The target is UPF0102 protein AN396_10760 from an unclassified Candidatus Epulonipiscium.

Target sequence: MQERKTSVEIGKYYEDVAAQFLIDKGYTILKRNYRKKYEGEIDIICQRDDNIVFVEVKYRKSVRYGFPREFITYKKQNRIITVSKYYMMEEYNYDAVYTYDVIEICNDNINHIENAFFGG

Starting antibody Fv, numbered sequentially along each chain: VH: QVQLQQSGSELVRPGASVKLSCKASGYDFTYYNIHWVKQRPGQGLEWIGTIIPYLGSTYYDEKFKNKATLTVDTSSSTAFMQLSSLTSEDSAVYFCTRTPVYSVNNNGLQYWGQGTLVTVSA VL: QAVVTQESALTTSPGETVTLTCRSSTGADVRDFLVNWVQEKPDHFFTGLIGDTSNRLPGVPARFSGSLIGHKAALTITGAQTEDESVYFCALRQDGLAVFGGGTKLTVL

Structure prediction before any mutation:
């Protein structure tokens, strides 16, 4: 196999699947792959009603390893929280209710974990 | 009734382009990916690419990245594939088929269009 | 990219049990894929039979079953009928990609 962009394309695919899933649940996608240099990146930022949701997408290859329930390290959580605060400052949403969710995907199966961790 | 209705056969010259259509009915178009598949006489099936309808995101086999362009019109529940710079190697029957974007009913690849014959002739 | 291998042709008789197989010839484990089985009848009439290794799709006759046998995916027709004479393709799907096998021509005599 000669394509070294396969892992990037796989990640993009699963983020698209997660985005479609959120849209079907009534969320509006506000931003994808929001990046702050040296701080980190948030995969999907979306909204339903007045709730802003910062979403981390996790995926794995096969159901034979069981459905993924991956722990997000405190380091990763802190990066997501830091980047989310930059987003809220830039978009002037100081009073918005916001949560941190995880979407776990294995093949076509999705598990949406709402309020997976807290930022403050 | 789930149906994928494809456009009629095409006779085209080398170097030209052609745009094929696949109109979906009987289901919510936005819940399923549309795949395009090529079949030449006496040969198996080749996956060309896939499109996620609401996002317009496309994924192609490397062989077809510079050959095929996939688009959708969600308001008409229609998927399109444009084939460019046609050569005799592009003469084939082209099919559309669907799979769920994520697992809902697990009925992927059950329904196929009837195929569109493309003949590239000098 | 995975290469998918199927028997090129098999012959059976009405009432017999026949098994078609599908494997990745590049060494990938078929258990890592969503395995689909598709039937092609004359004049390019395609319909799906199996949607996820063993999941029989709606309306598909009970004589068709999908399974894993070792490192291969299998389509078994229990009590083959003359209308089962067709070409059968397997597809290995993963990560939004799909690869088809070359197809197995089943003759029912």

All structures and binding effects here are computed estimates, and none has been tested by experiment.

## Variant 1

Are heavy-chain N33Q and S103A, with light-chain L97F, favourable or unfavourable for binding?

Prediction: Favourable, so this variant replaces the starting design as the template, the best design so far.

In CDR-H1, Asn33 only grazes target Tyr13, while the longer Gln33 hydrogen-bonds to it. Heavy-chain Tyr59 also gains hydrogen bonds to the backbone of target Lys12 and Tyr13. In CDR-L3, Phe97 rests against target Lys5, where leucine had no lasting contact. Ala103 in CDR-H3 keeps serine's backbone hydrogen bond to target Asp108 and its packing against Asp108 and Asn109. No substitution can be credited individually.

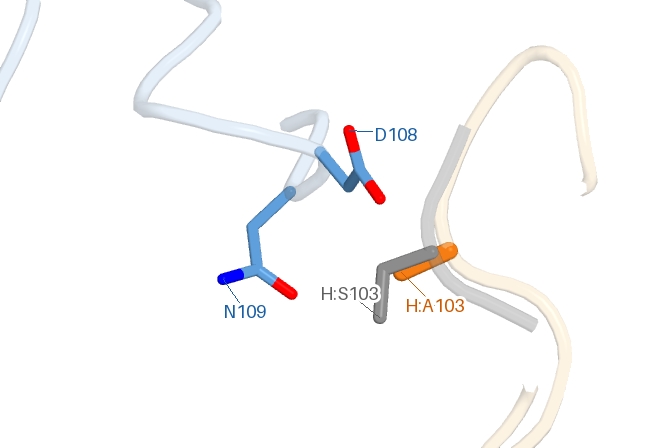
Heavy-chain S103A beside target Asp108 and Asn109, with the old side chain gray, the new one orange and target residues blue. Each close-up shows one of several predicted models, with close polar atoms joined by dashes; some don't hold up in repeat predictions, and the text doesn't count them.

## Variant 2

Do heavy-chain Y31H and I52P, with light-chain F97L, make this binder stickier to the target?

Prediction: No, less sticky.

His31 adds a hydrogen bond to target Asp24, and Leu97 still meets target Lys5. However, Pro52 in CDR-H2 gives up isoleucine's light touch on the target helix, and the hydrogen bonds gained by heavy-chain Gln33 and Tyr59 disappear. Proline may distort the loop, a cost that a new bond from heavy-chain Ser57 to target Lys12 apparently cannot offset.

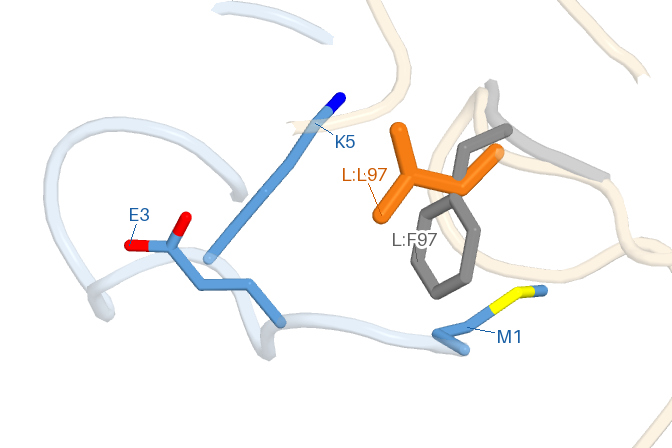
Light-chain F97L with target Met1, Glu3 and Lys5.

## Variant 3

How does the heavy-chain S57A variant fare against the target compared with the template?

Prediction: It fares far worse.

Ser57 in CDR-H2 hydrogen-bonds to target Asp16. With alanine, the model cannot place the binder reliably. Since only a hydroxyl is removed, that bond is probably an important anchor.

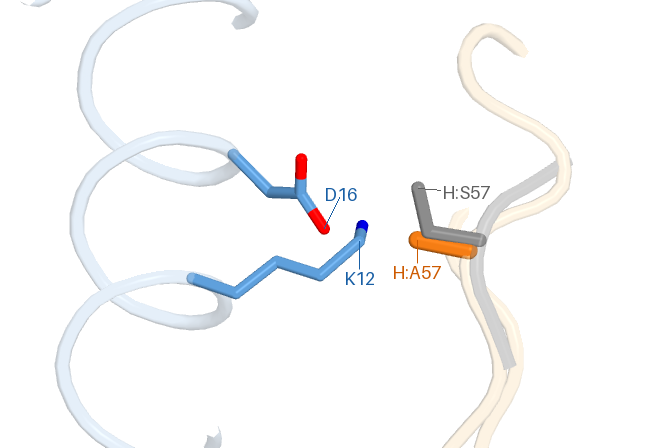
Heavy-chain S57A overlaid on the template's pose, with target Lys12 and Asp16.

## Variant 4

What is the binding outcome of heavy-chain T30D and A103S with light-chain F97I?

Prediction: Severely impaired binding.

No convincing complex emerges. In the template, Thr30 bonds through its backbone to target Gln20, Ala103 sits against target Asp108, and Phe97 against target Lys5. Ser103 was tolerated in the starting design, which casts suspicion on the other substitutions. Asp30 might be repelled by acidic residues on the target helix, but the cause is unresolved.

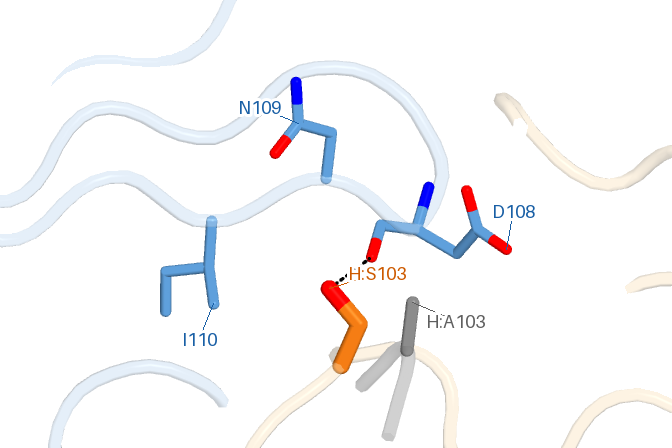
Heavy-chain A103S with target Asp108, Asn109 and Ile110.

## Variant 5

Is heavy-chain Y102F, combined with light-chain R93G and G96D, favourable or unfavourable?

Prediction: Strongly unfavourable.

The binder's placement becomes uncertain. Tyr102 lies against target Gln20, Phe21 and Ile110 and hydrogen-bonds to Asp24, which phenylalanine cannot do. Glycine cannot replace Arg93's salt bridge to target Asp108, and Asp96 adds bulk and charge near target Tyr13. Any of these could contribute.

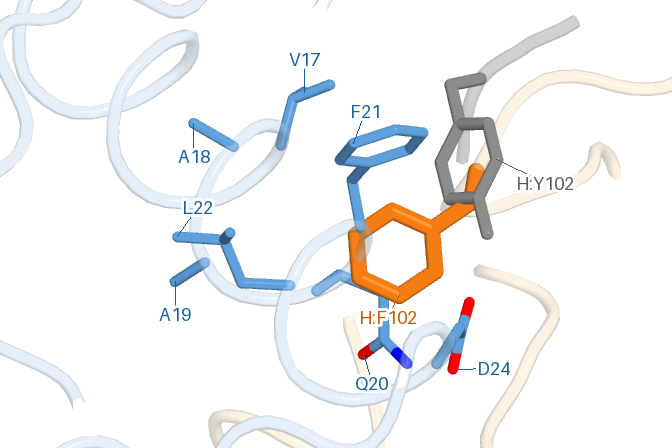
Heavy-chain Y102F overlaid on the template's pose, with target Val17 through Leu22 and Asp24.

## Variant 6

Does the binder become stickier with heavy-chain Y31P and S57L and light-chain D29G?

Prediction: No, much less sticky.

Leu57 touches target Asp16 but cannot hydrogen-bond to it. Pro31 merely brushes target Asp24, where tyrosine packed, and Gly29 in CDR-L1 forfeits a salt bridge to target Arg64. Heavy-chain Leu55 also loses contact with Asp16, and Tyr59 loses its bonds to the target backbone. The result fits a need for serine at 57, without isolating it.

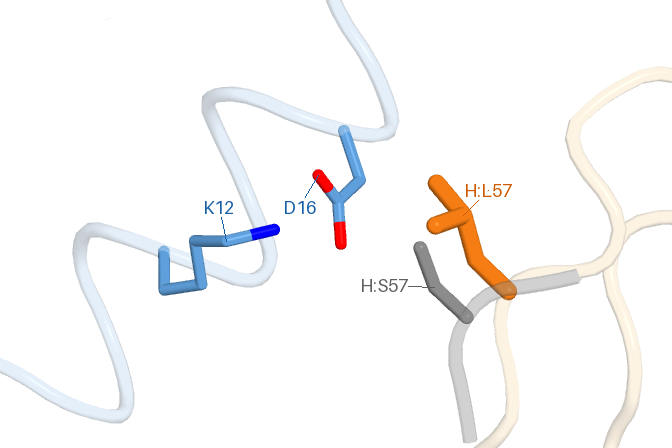
Heavy-chain S57L with target Lys12 and Asp16.

## Variant 7

Compared with the template, how does light-chain D95E fare?

Prediction: It fares worse.

Asp95 in CDR-L3 packs against target Ile10 and Tyr14, hydrogen-bonds to Tyr14 and pairs with Lys61. Glutamate keeps the packing and gains a backbone hydrogen bond with target Lys5, but loses both original polar interactions. Heavy-chain Tyr59 also loses its bond to the target Tyr13 backbone. The charge is unchanged, so the extra length probably misplaces the carboxylate.

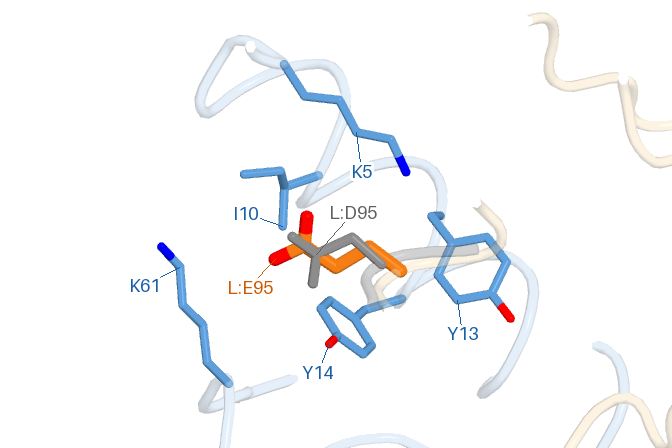
Light-chain D95E with target Lys5, Ile10, Tyr13, Tyr14 and Lys61.

## Variant 8

How would you characterise binding after heavy-chain Y54F and Y59F with light-chain D95H?

Prediction: Greatly impaired binding.

The model settles on no dependable arrangement. Phe54 could plausibly still cover target Ile23. Phe59, however, lacks the hydroxyl of Tyr59, which hydrogen-bonds around target Lys12, Tyr13 and Asp16, and His95 removes the charge that paired with target Lys61. These polar losses are the likelier causes.

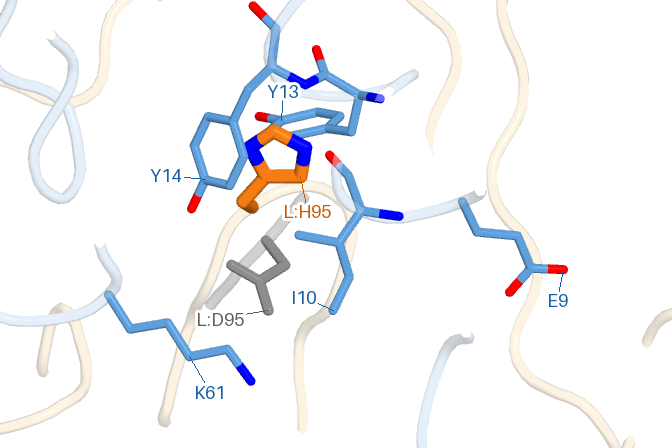
Light-chain D95H overlaid on the template's pose, with target Glu9, Ile10, Tyr13, Tyr14 and Lys61.

## Variant 9

Is heavy-chain S57K favourable or unfavourable for binding?

Prediction: Very unfavourable.

Lysine might seem a natural partner for target Asp16, yet no reliable complex forms in the model. It is much longer than serine, and target Lys12 is close by, so crowding and charge repulsion may both interfere.

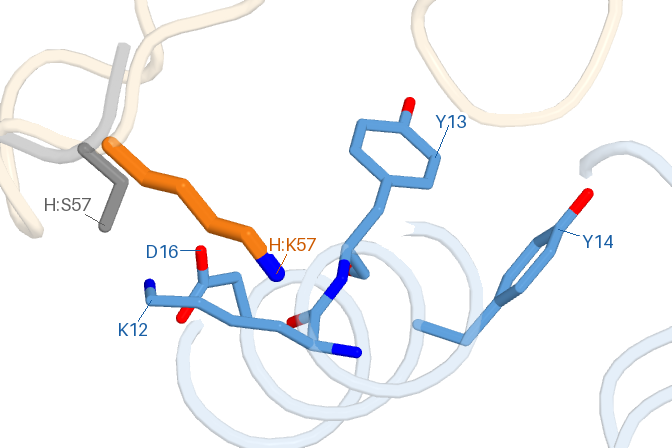
Heavy-chain S57K overlaid on the template's pose, with target Lys12, Tyr13, Tyr14 and Asp16.

## Variant 10

Do heavy-chain Y54F and A103S, with light-chain D95E, give a stickier binder?

Prediction: No, a less sticky one.

Phe54 keeps tyrosine's contact with target Ile23. Ser103 retains the backbone bond to target Asp108 but loses contact with Asn109. Glu95 again lacks the bonds to target Tyr14 and Lys61. Because D95E is detrimental alone, it may explain much of this result.

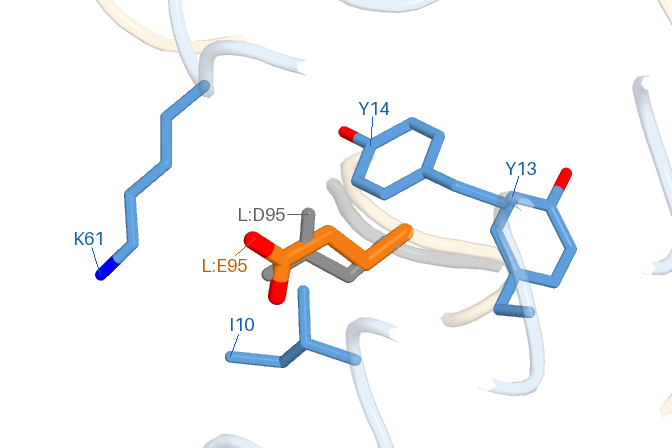
Light-chain D95E with target Ile10, Tyr13, Tyr14 and Lys61.

## Variant 11

How does heavy-chain I52Y fare relative to the template?

Prediction: It fares much worse.

Isoleucine only skims the target helix. Tyrosine packs against target Tyr13 and Asp16 and hydrogen-bonds to Tyr13, while light-chain Phe33 picks up target Met1. But heavy-chain Gln33 and Tyr59 lose hydrogen bonds to Tyr13. The large ring seems to displace better interactions than it supplies.

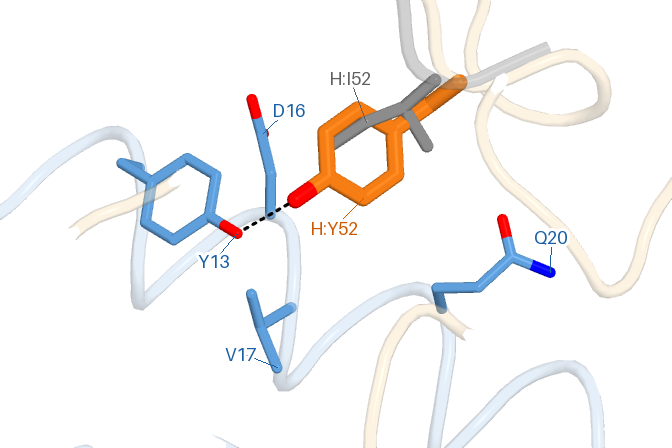
Heavy-chain I52Y with target Tyr13, Asp16, Val17 and Gln20.

## Variant 12

What does heavy-chain Y31K do to binding?

Prediction: Improved binding, and this variant becomes the template.

Both tyrosine and lysine lie against target Asp24, so the contacts alone do not explain the gain. A positive charge beside this acidic residue is the likely advantage, and subsequent models that retain Lys31 show a salt bridge.

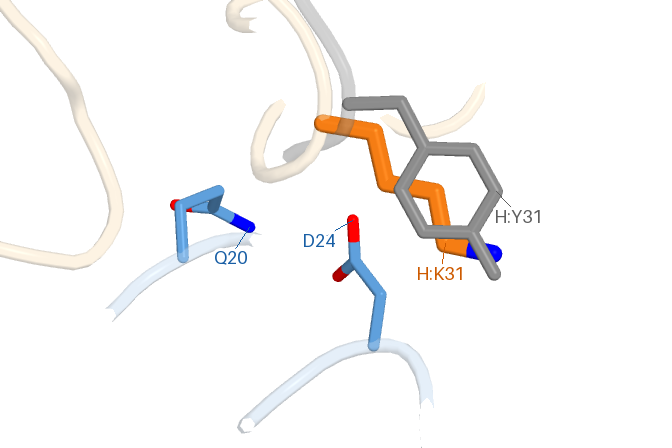
Heavy-chain Y31K with target Gln20 and Asp24.

## Variant 13

Is heavy-chain Y54L favourable or unfavourable?

Prediction: Favourable, and it is carried into the template.

Leu54 keeps the contact with target Ile23 and adds Gln20. A smaller, branched side chain may fit this helical surface more snugly than a flat ring. Elsewhere, heavy-chain Glu62 now meets target Arg4 and light-chain Val99 meets target Met1, suggesting a small shift of the whole binder.

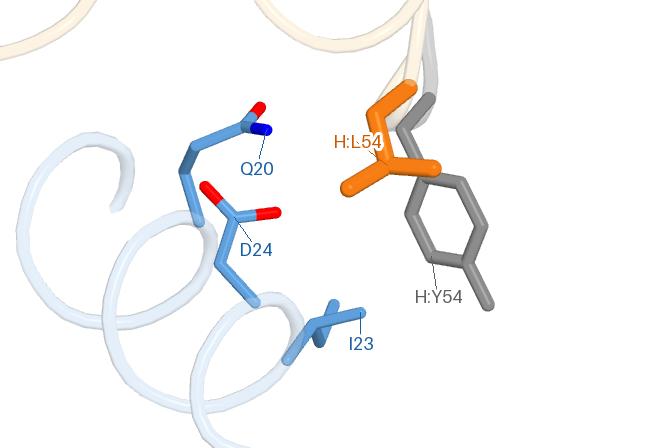
Heavy-chain Y54L with target Gln20, Ile23 and Asp24.

## Variant 14

Do heavy-chain S57K, V101T and A103S make the binder stickier?

Prediction: No, less sticky.

Lys57 replaces the hydrogen bond to target Asp16 with simple packing and brings its charge near target Lys12, supporting the repulsion proposed earlier. Heavy-chain Tyr59 loses its bonds to the target backbone. Thr101 keeps valine's contacts with target Val17 and Gln20, while Ser103 again loses target Asn109. Lys57 is the leading suspect, given its effect alone.

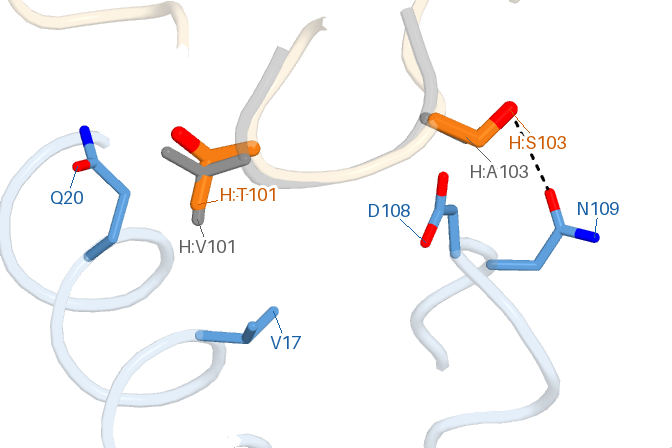
Heavy-chain V101T and A103S with target Val17, Gln20, Asp108 and Asn109.

## Variant 15

How do heavy-chain K31Y, Q33Y and L54F fare together against the template?

Prediction: They fare far worse.

The model gives no trustworthy placement. Tyr31 cannot form lysine's salt bridge to target Asp24, and Phe54 returns a ring to the Ile23 site. Earlier designs docked with both, so Tyr33 may be the larger problem, perhaps crowding target Tyr13 where glutamine hydrogen-bonded.

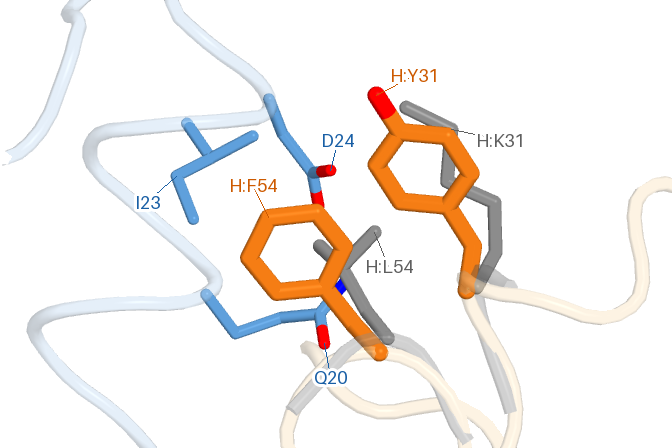
Heavy-chain L54F and K31Y overlaid on the template's pose, with target Gln20, Ile23 and Asp24.

## What the target wants

The best design is variant 13, carrying heavy-chain Y31K, N33Q, Y54L and S103A and light-chain L97F. It is predicted to bind far better than the starting design, with a confidently modelled interface.

Final sequence: VH: QVQLQQSGSELVRPGASVKLSCKASGYDFTKYQIHWVKQRPGQGLEWIGTIIPLLGSTYYDEKFKNKATLTVDTSSSTAFMQLSSLTSEDSAVYFCTRTPVYAVNNNGLQYWGQGTLVTVSA VL: QAVVTQESALTTSPGETVTLTCRSSTGADVRDFLVNWVQEKPDHFFTGLIGDTSNRLPGVPARFSGSLIGHKAALTITGAQTEDESVYFCALRQDGFAVFGGGTKLTVL

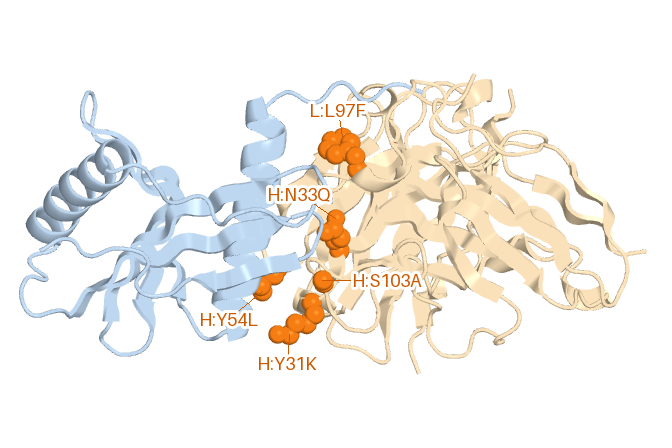
The final complex, with the target pale blue, the binder pale orange and side chains that differ from the start as orange spheres.

The predictions favour a heavy chain fitted closely along the target helix from Lys12 to Asp24. Single substitutions support small, hydroxyl-bearing Ser57 at target Asp16, positive Lys31 at Asp24, aliphatic Leu54 at Gln20 and Ile23, and isoleucine over tyrosine at 52. The models also favour keeping heavy-chain Gln33, Tyr59 and Tyr102 as hydrogen-bonding partners, although these were changed only in combinations.

On the light chain, the predictions favour short, acidic Asp95 beside target Tyr14 and a lysine, Lys61 in earlier models and Lys5 in the final one. Light-chain Arg93 and Asp32 supply complementary charges for target Asp108 and Arg64, though neither was tested alone.

The predictions disfavour removing the hydroxyl at heavy-chain 57, placing a positive charge near target Lys12, lengthening light-chain Asp95, and crowding target Tyr13 with a ring that disrupts the hydrogen bonds around it.